Side-chain edits in a minibinder against an AMP-binding enzyme domain

The target was an AMP-binding enzyme C-terminal domain-containing protein: MMAEDGRVSILGRMRDVIVRGHEHVYPQEIEHFLYTHPAVQEVQAISRNNCTQVVGVPDERQSEEVCAWIKLKPGFSLSQEDIKNFCKRRLSHYKIPRYVLFVSEFPKTVSGKVQKHVMKEESRKILHL

The starting design was an 82-residue minibinder: DPVDTLLVRADARDEADERRVARRVVALFREFIAEEEAEAAEEEEEGAAGRRYRLVALFNNGDEFIITYVGGRLTARFRRRQ

A model of the two together, with the target as the first chain:
């Protein structure tokens, strides 16, 4: 995606919007924010889709909850709490991922497009939802 | 094949600025389409030229700017908040 000029920001595809209670969470907004973490971002920001991805997962109380998949730079190790602390006071509480999964790769098509439906299915299994 | 809508947030100071920002949204949308069509060509999908693309820009004043692109034709309109 092209660089933003501060007047226009991409929220993502409509089908990927997470409805948490009465709030709309836009995955790409969270993905871009998480990508700014020093353990995640690279000098060449071309590979954003290869480092952070956000999906909705089922939740009994909120209908959906926010789940982040994060690929860390080689040699870095973080906890889920480290990610949540990075988000505190920078994101509204409902946008902070309830679940964080650290991964080595993302499910992709042959062209390299991330398959969020596969991520949602895998997240359900891993998180027992 | 359902319409794949791209959502964006847009900020404008007034109605004249809104039109200027909307032109930037159109440019962003064309780049998105070019990327999608390049990806489809890489996967050897020939149907990309006939695909329908849609964008909705949510302006800070509640206006929506809606763009559709199909068969090389781009149409755009504002949906004003009452």
């Amino acid at each position: 995606m092209m660089a933003e000029d501060g007047r226009v920001s991409i929220l993502g595809r409509m089908r990927d919007v997470i409805v948490r209670g009465h709030e709309h969470v836009y995955p790409q907004e969270i993905e871009h924010f998480l990508y700014t973490h020093p353990a995640v971002q690279e000098v060449q920001a071309i590979s954003r889709n290869n480092c952070t991805q956000v999906v909705g997962v089922p939740d009994e109380r909120q209908s959906e909850e926010v789940c982040a998949w994060i690929k860390l730079k080689p040699g870095f190790s973080l906890s889920q709490e480290d990610i949540k602390n990075f988000c505190k006071r920078r994101l509204s509480h409902y946008k902070i991922p309830r679940y964080v999964l650290f991964v080595s790769e993302f499910p992709k098509t042959v062209s390299g497009k991330v398959q969020k439906h596969v991520m949602k299915e895998e997240s359900r299994k891993i998180l027992h939802l | 094949d359902p319409v794949d809508t791209l959502l964006v947030r847009a900020d404008a100071r007034d109605e004249a600025d809104e039109r200027r920002v909307a032109r930037r949204v159109v440019a962003l949308f064309r780049e998105f389409i070019a990327e999608e069509e390049a990806e489809a060509a890489e996967e050897e999908e020939e149907g990309a030229a006939g695909r329908r693309y849609r964008l909705v820009a949510l302006f800070n004043n509640g206006d929506e700017f809606i763009i559709t692109y199909v068969g090389g034709r781009l149409t755009a309109r504002f949906r004003r908040r009452q």

The site centred on a target strand running from V8 to R13, with the loop before it and M14 and R15 after it. Nearby lay the target's Y26, E29, R48 and a loop spanning T109 to K113. The binder's first strand paired with the target strand through backbone hydrogen bonds, while its first helix lay alongside. All structures here were generated by modelling, and all effects on binding were predicted from them rather than measured.

1. Introducing V25W into the starting design sharply decreased its predicted affinity for the target. V25, on the binder's helix, had rested against target V8. With tryptophan there, the modelling no longer settled on a reliable binding arrangement. The indole was probably too bulky for a space that suited valine.

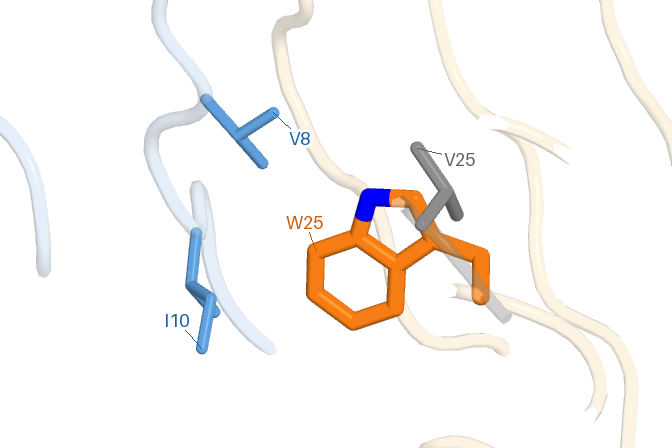
The V25W edit beside target V8 and I10, with the old side chain in gray, the new one in orange and target residues in blue. Each close-up shows one of several predicted models, with close polar atoms joined by dashes; the description keeps to bonds found in a majority of the models.

2. R9Q with L58H left predicted binding about where it was. On the binder's first strand, Q9 kept the backbone hydrogen bond to target S9 and the contact with L11, but gave up arginine's salt bridge to E29. On the second strand, L58 had grazed target L11 and Y26, whereas H58 made no lasting contact. Binder L7 also lost touch with Y26. The salt bridge thus appeared dispensable, at least in this pairing. The starting design remained the current lead.

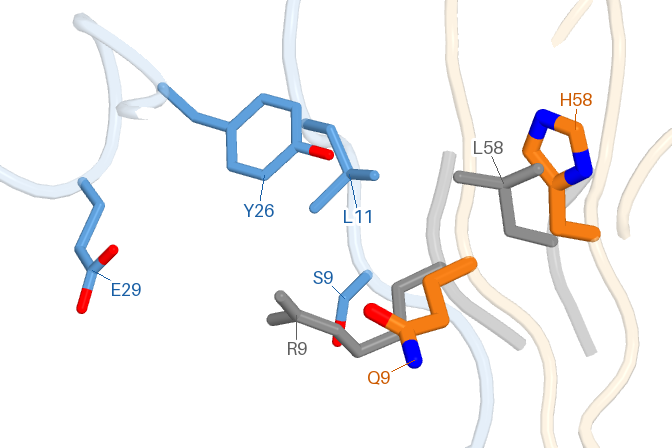
R9Q and L58H with target S9, L11, Y26 and E29.

3. With D4E and D11I, the binder was expected to bind more avidly, and this variant became the current lead. Both edits lay on the first strand. E4 retained the salt bridges to target R13 and R15, and I11 preserved the hydrogen bonds to target R7, which relied on the backbone. Binder L28 gained a contact with target M1. Glutamate's longer reach or isoleucine's preference for strands may have helped, but the contacts did not single out either edit.

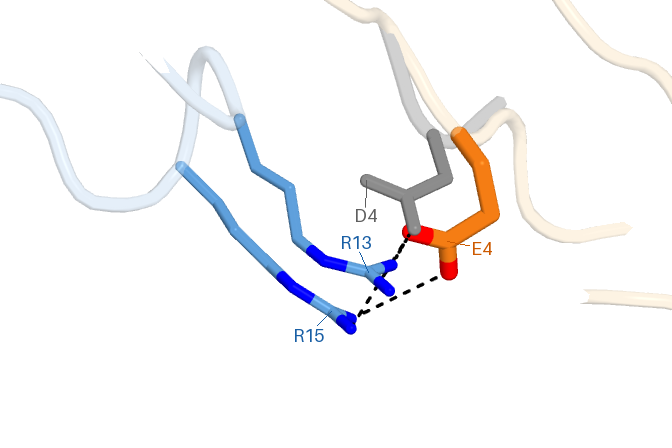
D4E with target R13 and R15.

4. Introducing L7F decreased predicted affinity relative to the current lead. The strand residue kept its backbone bonds to target L11 and G12 and its side-chain contacts with L11 and M14, but exchanged Y26 for V17. Binder V8 gained contacts with target V8 and I10, while L28 lost M1. The flat ring seemed to fit this hydrophobic patch less well than leucine, and it was not kept.

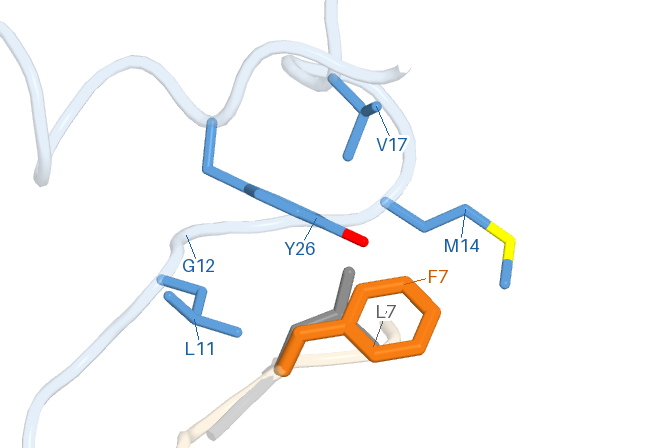
L7F among target L11, G12, M14, V17 and Y26.

5. E39D with G47N improved computed binding, and both edits were carried forward. On the helix, E39 had leaned against target K113; the shorter D39 formed a salt bridge with R48 and touched S111. Loop position 47 had no stable target contact before or after, and binder L28 lost its contact with M1. The new charge pair was a plausible source of the gain, although G47N could have contributed indirectly.

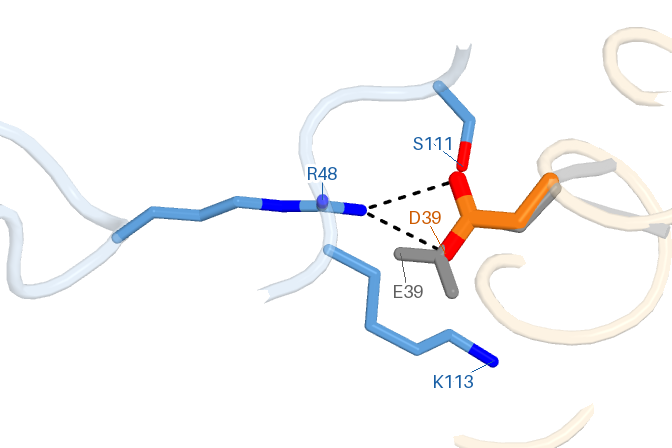
E39D with target R48, S111 and K113.

6. With E31R, the binder was predicted to bind far less avidly, and the edit was dropped. Neither side chain at this helix position held a consistent target contact. Farther along the helix, however, D39 lost its bridge to target R48, E42 lost contact with S111, and E43 no longer rested against T109. The charge reversal may have shifted the helix or weakened its attraction to this arginine-rich surface.

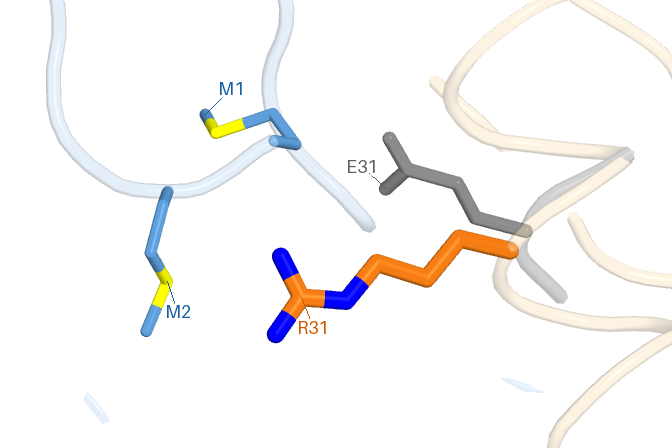
E31R near target M1 and M2.

7. Introducing E4D and T5E greatly decreased predicted affinity, so neither was retained. Locally, little changed on the strand: D4 still paired with target R13 and R15, though it no longer lay against R13, and E5 kept threonine's backbone bond and contact with M14. Elsewhere, the binder's D39 lost target R48 and its E42 lost S111. Replacing a strand-favoring threonine with a charge beside methionine may have been costly, but that edit was not tested alone.

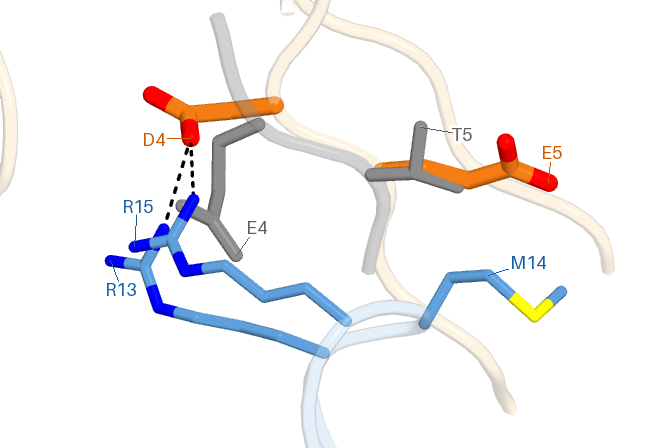
T5E and E4D with target R13, M14 and R15.

8. E4Y severely impaired modelled binding and was set aside. Glutamate had lain against target R13 and formed salt bridges with both R13 and R15; tyrosine made no persistent contact. Binder F32 also came away from R13, and D39 from S111. This single edit suggested that the pair of arginines called for a negative charge, which an aromatic ring could not supply.

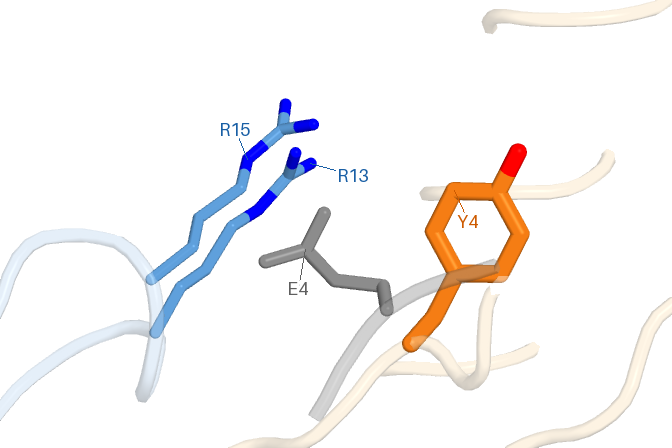
E4Y with target R13 and R15.

9. With P2A and R9G, the binder was expected to bind much less avidly, and the current lead stood. Loop position 2 made no regular target contact in either form. G9 kept the backbone bond to target S9 but lost both L11 and E29, while contacts from binder E4 and D39 also fell away. Since glutamine had been tolerated without the E29 bridge, lost packing against L11 or glycine's flexibility seemed likelier causes. A contribution from P2A could not be excluded.

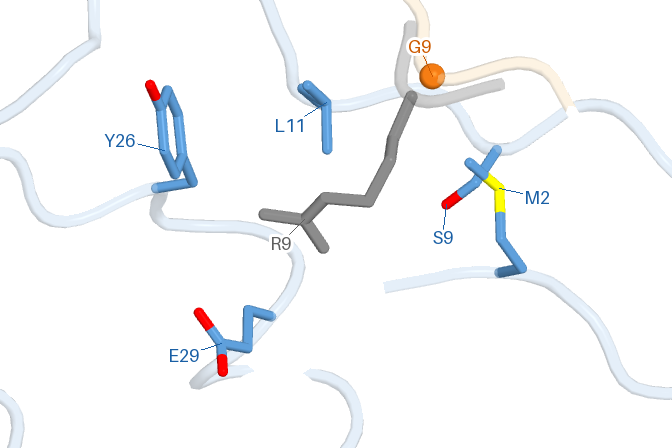
R9G with target S9, L11, Y26 and E29.

10. Introducing L6Q and L28M lowered predicted affinity by a wide margin, and both were discarded. On the strand, L6 had sat against target G12, whereas Q6 only brushed G12, R13 and Q28. On the helix, M28 kept leucine's contact with target I10 and added V8. Glycine leaves its backbone exposed, and a polar side chain may have covered it less well than leucine, though the two edits were not separated.

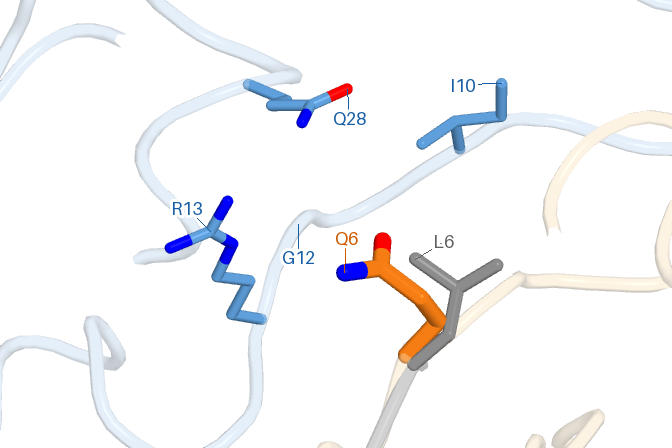
L6Q with target I10, G12, R13 and Q28.

11. L6S with R24W badly impaired predicted binding, leaving no dependable model of the complex, and the variant was abandoned. Serine removed the leucine that had covered target G12. Tryptophan removed the helix's salt bridge to target D5 and added bulk, although it also eliminated a positive charge near target R7. Either edit could have been responsible.

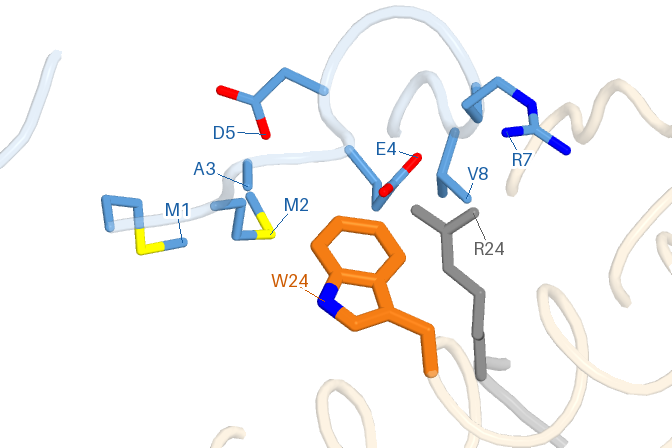
R24W beside target M1 through D5, R7 and V8.

12. With E43I, the binder was computed to bind far less avidly, so glutamate stayed. E43, late in the helix, had nestled against target T109 and S111 and hydrogen-bonded to both. Isoleucine, whose side chain cannot form such bonds, held no contact. Binder D39 lost R48 and S111, and E42 lost S111, suggesting that E43 anchored this end of the helix.

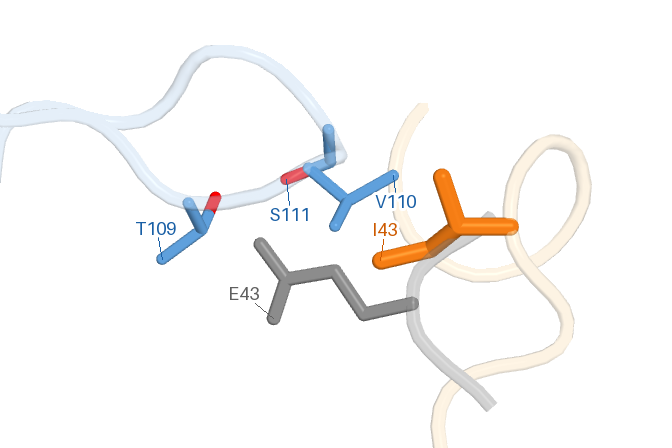
E43I with target T109, V110 and S111.

13. Introducing E4D and D39E, which restored two starting residues, decreased predicted affinity and was not carried forward. D4 bridged to target R15 but no longer engaged R13. E39 touched target S111 and K113 but lost the bridge to R48. Both edits conserved charge, so side-chain length apparently mattered at one or both positions.

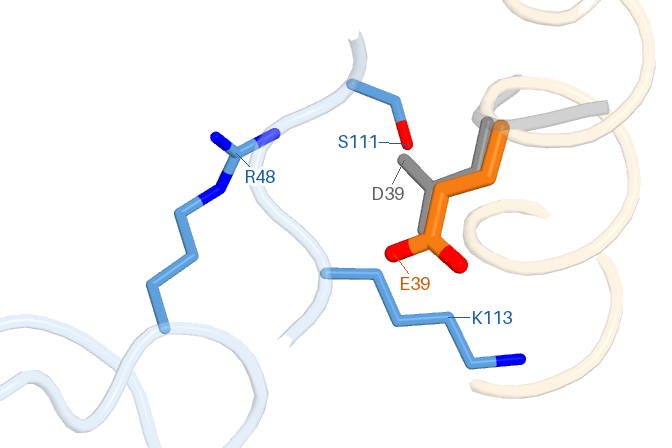
D39E with target R48, S111 and K113.

14. F32Y weakened modelled binding and was left out. The helix's phenylalanine had lain against target R13, which tyrosine only skimmed. Binder E43 gained a hydrogen bond to the S111 backbone but eased away from T109, and binder R51 approached the similarly charged target K113. The added hydroxyl may have displaced the ring and nudged the helix.

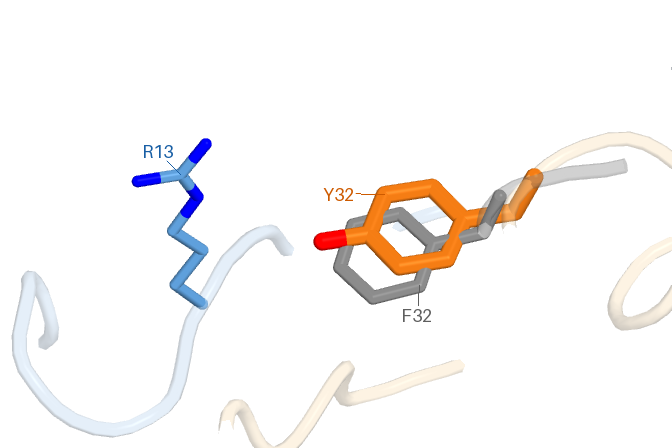
F32Y with target R13.

15. With E36K and D39N, the binder was predicted to bind less avidly, and the current lead was unchanged. E36 had bridged target R13 and K113; lysine put a positive charge beside both. Neutral N39 lost target R48 and S111. Contacts from binder F32, E42 and E43 were also lost, and binder R9 drew near target K95, another positive charge. Together, the edits appeared to spoil the helix's electrostatic match to this basic patch.

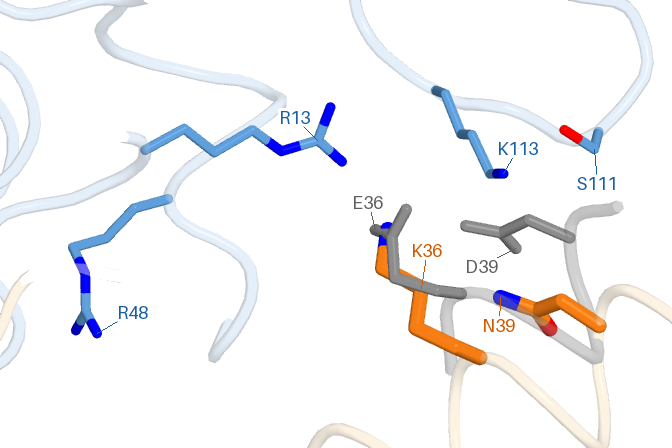
E36K and D39N with target R13, R48, S111 and K113.

16. Introducing L58F increased predicted affinity, and this variant became the current lead. Leucine on the second strand had only just reached target L11 and Y26, whereas phenylalanine settled against L11. Binder L28 also gained a contact with target M2. The larger hydrophobic side chain probably filled space that leucine had left open.

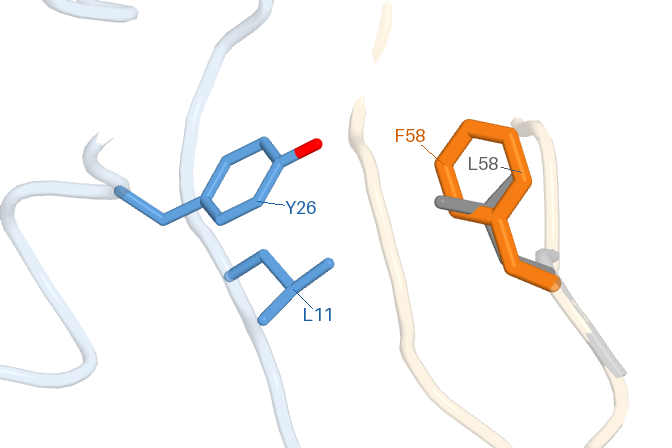
L58F with target L11 and Y26.

The best design overall carried D4E, D11I, E39D, G47N and L58F. It was predicted to bind far better than the starting design, with a confidently modelled interface: DPVETLLVRAIARDEADERRVARRVVALFREFIAEEEADAAEEEEENAAGRRYRLVAFFNNGDEFIITYVGGRLTARFRRRQ

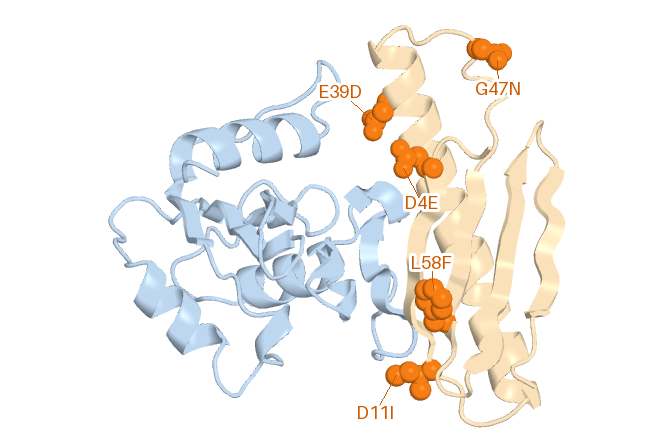
The final complex, with the target in pale blue, the binder in pale orange and side chains that differ from the start as orange spheres.

The predictions favored a binder that paired with the target's exposed strand through the backbones of positions 5, 7, 9 and 11, and covered it with well-fitted hydrophobic side chains. Binder L6 lay over target G12, L7 met L11, M14 and Y26, V25 met V8, F32 met R13, and F58 met L11. Extra bulk was favored at 58, where contact had been marginal, but not at 7, 25 or 32. Variants with a polar residue at 6, glutamate at 5 or glycine at 9 fared poorly, although each carried a second edit.

Around that core, the predictions favored acidic side chains: binder E4 for target R13 and R15, E36 for R13 and K113, D39 for R48, and E43 for the hydroxyls of T109 and S111. The changes to avoid were those that removed these charges or placed positive ones along the helix, even at position 31, where neither residue had held a contact when it was edited.